User: The target is a polymerase beta nucleotidyltransferase domain-containing protein.

Target sequence: MNAVNLVRIKKIDDELIDYIARLVTEVIAPEKIIVFGSYAYGTPGKESDIDILVIVKESSLPRYKRSIPLYKELSGILIPKDLLVYTEDEIDEWSEVPQSFITTICKKGRVIYEKDKA

Starting minibinder: ELEEIRKIFEKAIRAVEKLDEDKAVVVLRIIINLIELIFEDGDESDDEFLKDIIRLLKAIAELDDDTDDEDMQKIQDRLEELRARRRRRRQ

Structure prediction before any mutation:
């Protein structure tokens, strides 16, 4: 992390979100990155954290451990972060539950990176 | 009620000290999210929703060095379920 990014982290904007997406792709091989929560659904000035779902093809790690390297890489960004990492199979499994937390993110979230489109 | 909630948060934070660094990071994030669920600007929390949050905090307070990956995943899944319930109520 560089000092310029630390100073700029007093607001959440598209430039910060693009920076985060780039850092995530350097740490993990995402198929898709989705922003959810207040930044995606609400007024950015009212919200104070960043909520991100990262979808990967597969993982050998328990789900709760997948996000740890991302938290470490993004530690220089002083805005609270909620980072979830799911596999495509796990997304498909939840897709049969239309009101689930994960299905809601996929339906209402803002896609900020997609491997075949990026 | 508020005093009971504060004491449970304190116990949950103390349980984090028993966990390895990776698990501690995750549990601390879960605790922060639970604080947000309680104090988010919606006054729509009912007694049952708050009781479910307290039950999760109590489960976190019981974590120790024997906590395994399955235990950690169950706690994360419970948080995700609570967040889904809150979003449905907010529209």
């Amino acid at each position: 992390m560089n000092a310029v990014n630390l100073v700029r982290i007093k607001k959440i904007d598209d430039e910060l979100i693009d920076y985060i997406a780039r850092l995530v792709t350097e740490v993990i091989a995402p198929e898709k990155i989705i922003v959810f929560g207040s930044y995606a659904y609400g007024t950015p000035g009212k919200e104070s954290d960043i909520d991100i779902l990262v979808i990967v093809k597969e993982s050998s790690l328990p789900r709760y451990k997948r996000s740890i390297p991302l938290y470490k890489e993004l530690s220089g960004i002083l805005i609270p972060k909620d980072l979830l990492v799911y596999t495509e199979d796990e997304i498909d499994e939840w897709s049969e539950v239309p009101q689930s937390f994960i299905t809601t993110i996929c339906k209402k979230g803002r896609v900020i990176y997609e491997k075949d489109k990026a | 009620e508020l005093e009971e909630i504060r004491k449970i948060f304190e116990k949950a934070i103390r349980a984090v000290e028993k966990l390895d660094e990776d698990k501690a990071v995750v549990v601390l994030r879960i605790i922060i999210n639970l604080i947000e669920l309680i104090f988010e600007d919606g006054d729509e929390s009912d007694d049952e929703f708050l009781k479910d949050i307290i039950r999760l905090l109590k489960a976190i307070a019981e974590l120790d060095d024997d906590t395994d990956d399955e235990d950690m995943q169950k706690i994360q899944d419970r948080l995700e379920e609570l967040r889904a319930r809150r979003r449905r109520r907010r529209q």

Expert: Every structure and outcome here is a computed prediction of the interface, with nothing measured in a lab.

User: The binder's E80, in helix 4, hydrogen-bonds to the target's Y86 and rests against its F101. What does E80→P do?

Expert: Predicted affinity holds about level, so the starting design remains the template, the best design so far. Proline keeps the F101 contact but loses the hydrogen bond, while the binder's Q76 gains one to the backbone of target Y64. The bond to Y86 may be dispensable, or the new one may compensate.

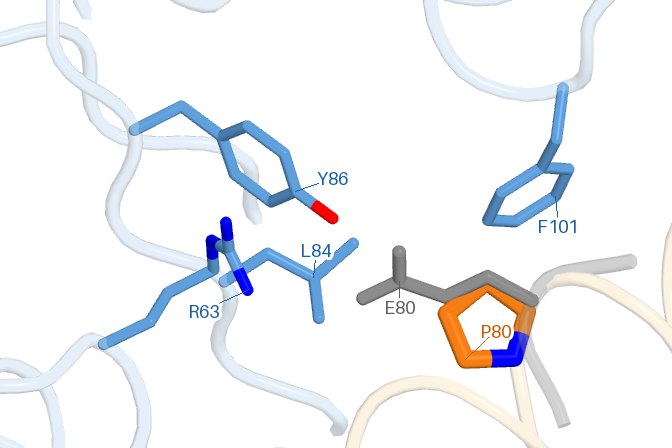
Binder E80→P near target Y86 and F101, with the old side chain gray, the new one orange and target residues blue. Throughout, dashed lines are the polar contacts of just the one model drawn; some don't hold up in repeat predictions, and the text doesn't count them.

User: Further along helix 4, R87 also lies against the target's F101. What about R87→L?

Expert: Predicted affinity rises, and this variant becomes the template. Leucine contacts the target's Y41 and T104 as well as F101, and this largely aromatic patch probably suits a nonpolar side chain better than a charged one. In helix 2, the binder's V25 now meets target Y71, and its R29 forms a salt bridge with target D49.

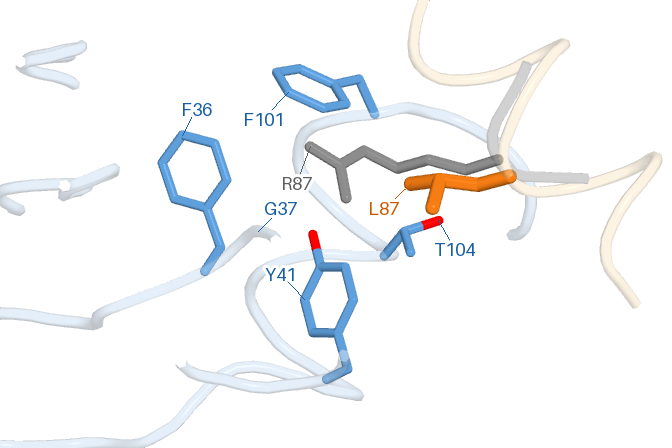
Binder R87→L beside target Y41, F101 and T104.

User: Next come D22→E, K23→R, D69→N and D77→E. In helix 2, D22 touches target I68 and pairs with K72, and K23 touches Y64. In helix 4, D69 contacts target P62, hydrogen-bonds to Y64 and pairs with K65, while D77 pairs with R63.

Expert: Conservative as they look, together they make predicted affinity fall steeply, and the template stays. No reliable binding arrangement emerges, so there are no new contacts to read. Removing the charge that pairs with target K65 is a plausible cause, but the substitutions cannot be separated.

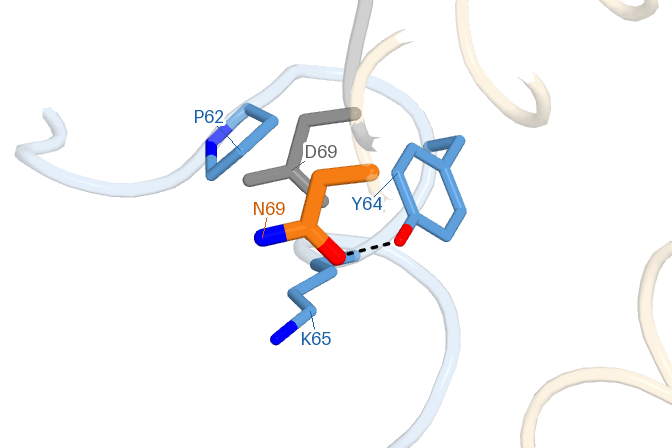
Binder D69→N beside target P62, Y64 and K65.

User: What of D41→A, M72→D, E80→Q and R83→P? The binder's loop residue D41 pairs with target K46, and M72 lies against Y64. E80 meets Y86 and F101, and R83 touches F101 and forms salt bridges with D51 and D82.

Expert: Again predicted affinity falls sharply, with no dependable placement of the binder, and the variant is dropped. Proline may disrupt helix 4, although the binder tolerates one at 80, and aspartate is a poor substitute for methionine against an aromatic ring. Neither explanation is tested alone.

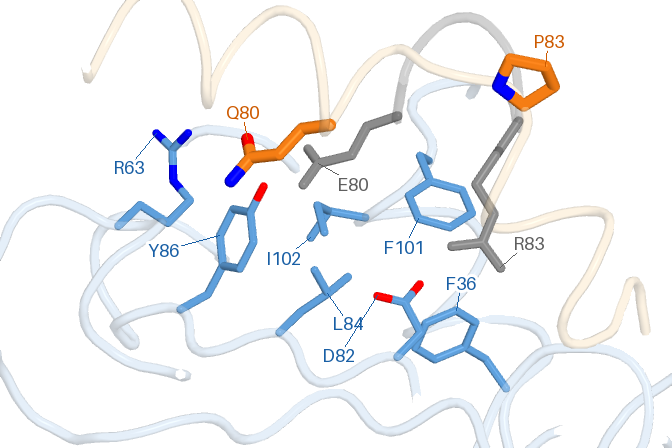
Binder R83→P and E80→Q, overlaid on the earlier design's pose, near target D82, Y86 and F101.

User: Suppose D69→M comes with L87→F. The aspartate engages target P62, Y64 and K65, and the leucine touches Y41, F101 and T104.

Expert: The result is a large fall in predicted affinity and no trustworthy pose, so neither is kept. Methionine cannot reproduce the aspartate's polar bonds, and phenylalanine may crowd the leucine's site. Both variants that replace D69 fare badly, which hints that it matters, though each carries other substitutions.

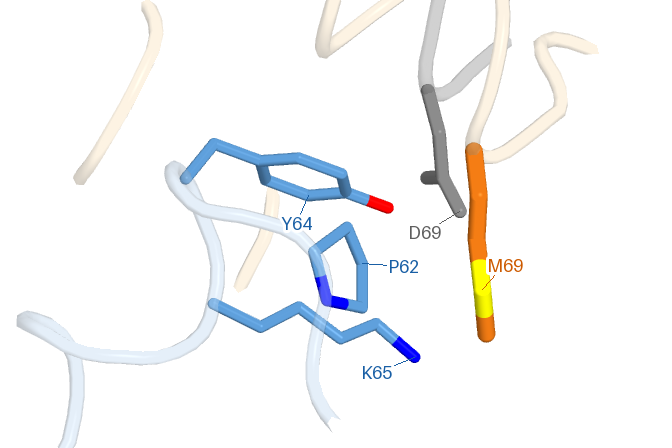
Binder D69→M beside target P62, Y64 and K65.

User: How do D22→F and E40→A fare? D22 sits by the target's I68 and K72, while the binder's loop residue E40 has no stable contact.

Expert: Predicted affinity falls, leaving the template as it is. Phenylalanine touches I68 and K72 without the salt bridge, A40 stays clear of the target, and the binder's R88 loses its hydrogen bond to the backbone of target Q99. A bulky ring may suit this partly charged spot poorly, but E40→A could contribute.

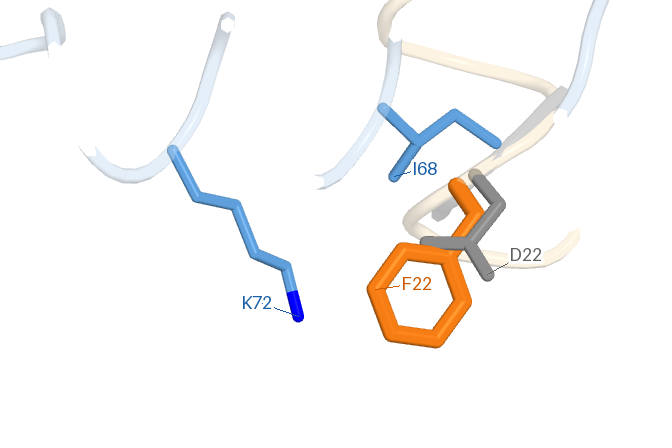
Binder D22→F beside target I68 and K72.

User: And D22→E with R29→Q? D22 has its I68 and K72 contacts. R29 pairs with target D49, hydrogen-bonds to the K81 backbone and lies along Y71, P80 and D82.

Expert: Predicted affinity hardly moves, and the template is retained. E22 keeps only I68, and Q29 only Y71. The binder's I32 and E36 now reach target P80, and its N33 takes over the bond to the K81 backbone, while L87 loses F101 and R88 loses Q99. The gains may offset the losses, and neither salt bridge appears essential.

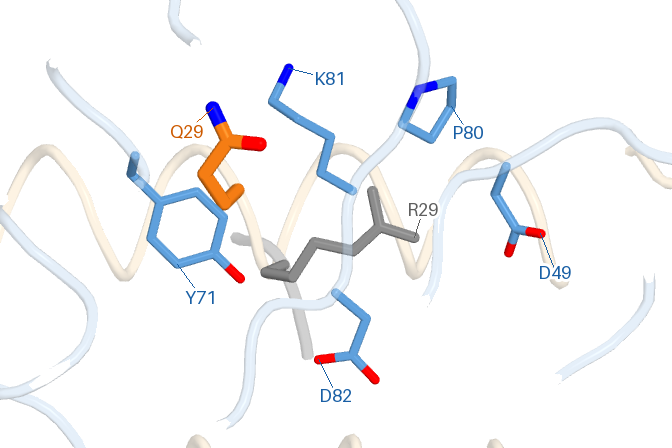
Binder R29→Q among target D49, Y71, P80, K81 and D82.

User: The binder's D65 is in a loop, with no lasting target contact. Does D65→Q matter?

Expert: There is no appreciable change in predicted affinity, and it is not carried forward. Glutamine makes no steady contact either, which likely explains the indifference. The binder's R29 loses its salt bridge to target D49 at no evident cost.

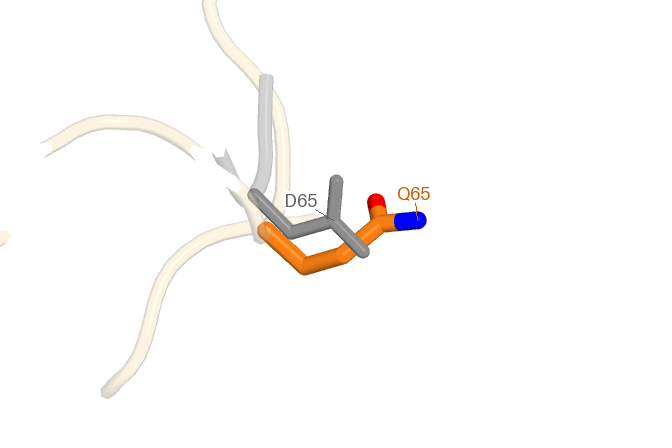
Binder D65→Q, with no target residue near enough to be drawn.

User: Now take V25→I, I32→F, E80→L and R83→K. V25 touches target Y71, and I32 has no regular partner. E80 meets Y86 and F101, and R83 meets D51, D82 and F101.

Expert: With this set predicted affinity rises, and all of it enters the template. I25 reaches target K72 as well as Y71, F32 grazes P80, L80 nestles against L84 and F101, and K83 keeps D82 and F101. The binder's N33 gains a hydrogen bond to target D82, while R29 loses D49 and L87 loses Y41. Fuller nonpolar contact plausibly outweighs the lost polar bonds, though no single substitution can take the credit.

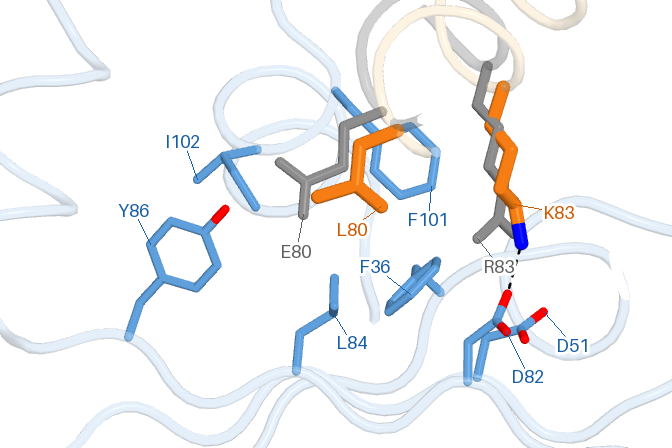
Binder R83→K and E80→L near target D51, D82, L84, Y86 and F101.

User: What happens with V26→I, R29→N, F32→M and Q73→R? V26 lies against target Y64 and I68, R29 against Y71, and F32 brushes P80. Q73 touches R63 and hydrogen-bonds to the backbones of R63 and Y64.

Expert: Predicted affinity falls a long way, so the template stands. I26 trades Y64 for Y71, N29 keeps Y71, and M32 settles against P80. R73 loses the backbone bonds and only skims target R63, and the binder's N33 and R88 lose contacts too. Replacing those bonds with a positive charge beside another arginine is a likely, but unisolated, cause.

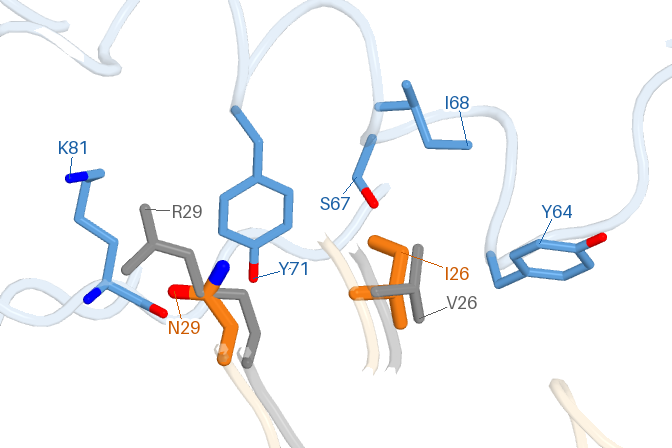
Binder V26→I and R29→N near target Y64, I68 and Y71.

User: In helix 2, N33 hydrogen-bonds to the target's D82. What does N33→K bring?

Expert: A fall in predicted affinity, so asparagine stays. Lysine forms a salt bridge with target D49 but gives up D82. A short, well-placed hydrogen bond may be worth more here than a charge pair at the end of a long, flexible side chain.

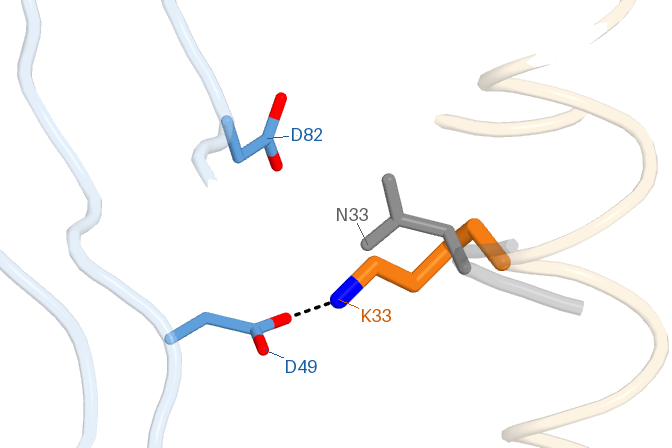
Binder N33→K beside target D49 and D82.

User: Consider E21→A, D22→N, R29→Y and K83→I. E21 has no steady partner, D22 meets target I68 and K72, R29 touches Y71, and K83 pairs with D82 and touches F101.

Expert: Here predicted affinity falls heavily, and none is adopted. A21 remains out of contact, N22 keeps I68 and hydrogen-bonds to K72, and Y29 touches Y71 and I79. I83 puts a nonpolar group against target D82, while the binder's N33 shifts from D82 to K81, E36 also meets K81, and L87 leaves F101. Depriving that aspartate of polar partners may be costly, though the other changes could share the blame.

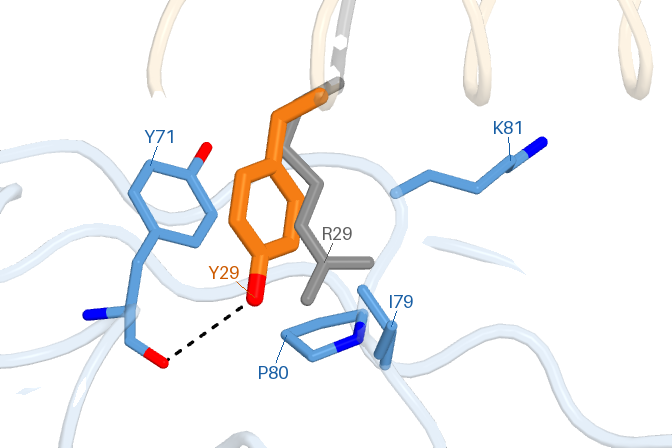
Binder R29→Y near target Y71, I79, P80 and K81.

User: How about I25→A, E36→R, K83→S and Q91→R? I25 contacts target Y71 and K72, and E36 sits near the like-charged D49. K83 meets D82 and F101, and the terminal Q91 grazes K108.

Expert: Predicted affinity falls substantially, and the template is unchanged. R36 forms salt bridges with target D49, D51 and D82, but A25 loses contact, S83 keeps only F101, and R91 merely brushes Y41. The binder's D22, Q73 and R88 also lose interactions, and E40 comes close to target D49. The new charge pairs apparently cannot make up for the rest, perhaps especially the lost packing at 25.

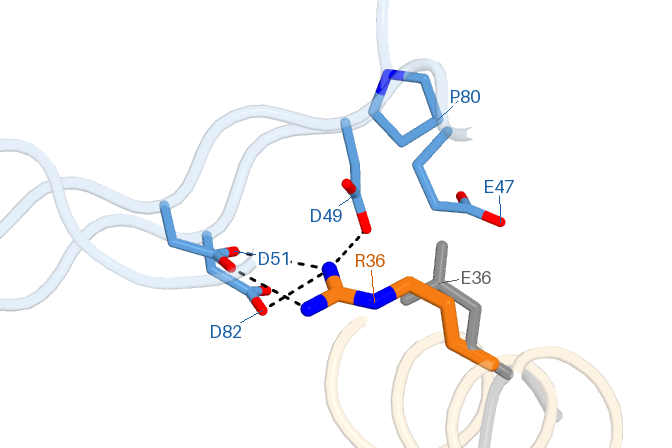
Binder E36→R facing target D49, D51 and D82.

User: Within helix 4, what do M72→L, Q76→V, L80→M and R88→N do? M72 and Q76 rest on target Y64, L80 on L84 and F101, and R88 touches Q99 and bonds to its backbone.

Expert: They bring a steep fall in predicted affinity and are discarded. L72, M80 and N88 keep the same partners, V76 only just reaches Y64, and the binder's R29 regains target D49. The contacts do little to explain so large a loss, though valine's weaker helix preference may contribute.

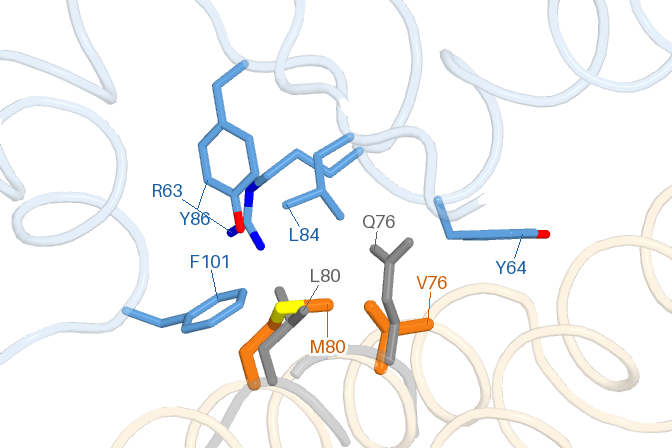
Binder L80→M and Q76→V near target Y64, L84 and F101.

User: The binder's R29 lies against target Y71. What follows from R29→D alone?

Expert: Predicted affinity falls, and arginine is kept. Aspartate touches Y71 and K81 and bonds to the K81 backbone. The binder's N33 loses target D82, and K83 and L87 lose F101, despite new contacts with S48, D51 and Y41. Since glutamine is tolerated at 29 alongside D22→E, the trouble may be a negative charge near the target's aspartates.

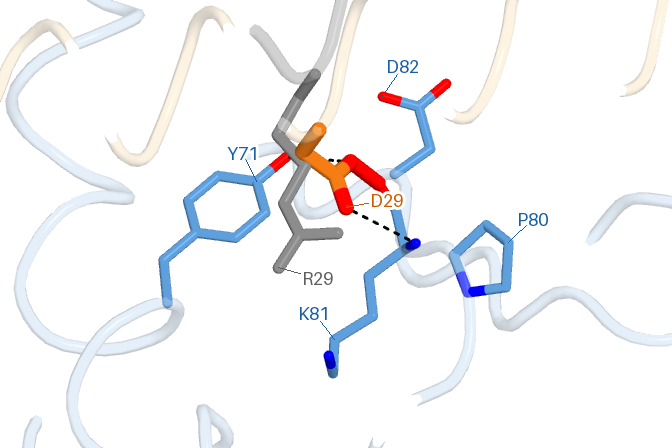
Binder R29→D near target Y71, K81 and D82.

User: What about K23→P with K51→R? K23 lightly touches the target's Y64, and the binder's K51, in helix 3, has no stable contact.

Expert: Predicted affinity rises, making this the template. P23 skims target Y64 and I68, R51 makes no steady contact, and the binder's V26 loses Y64. These contacts do not explain the gain. Proline might stabilize the start of helix 2, but the pair is never separated.

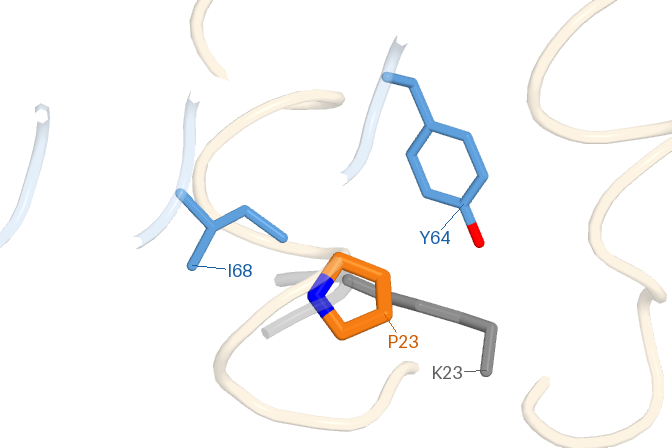
Binder K23→P beside target Y64 and I68.

User: Which design comes out best overall?

Expert: That last variant, whose modelled interface is confident and whose predicted affinity is far above the starting design's. It carries K23→P, V25→I, I32→F, K51→R, E80→L, R83→K and R87→L.

Final sequence: ELEEIRKIFEKAIRAVEKLDEDPAIVVLRIIFNLIELIFEDGDESDDEFLRDIIRLLKAIAELDDDTDDEDMQKIQDRLLELKARRLRRRQ

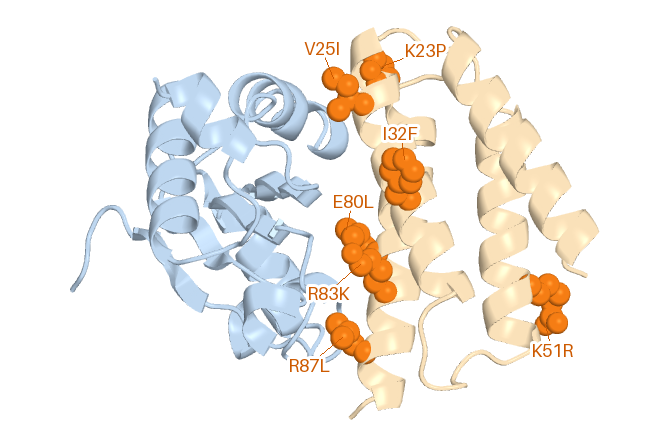
The whole final complex, with the target pale blue, the binder pale orange and side chains that differ from the start as orange spheres.

User: What does this target want from a binder?

Expert: The predictions favor nonpolar side chains around the target's F101, with leucine at binder 87, the best-isolated gain, and leucine at 80. They also favor aliphatic residues at 25 and 26 against target Y71 and I68, and M72 and Q76 against Y64.

The favored polar contacts are binder D69 with target Y64 and K65, Q73 with the R63 and Y64 backbone, D77 with R63, and N33 with D82. An acidic residue at 22, a basic one at 83 and arginine or glutamine at 29 fit as well. Apart from 33 and 87, these preferences rest on combined substitutions.

The predictions argue against aspartate at 29 and lysine at 33 and, less certainly, against shrinking 25, removing the charge at 69 or putting arginine at 73. Extra salt bridges to the target's aspartates do not reliably raise predicted affinity, especially when they displace packing or a well-placed hydrogen bond.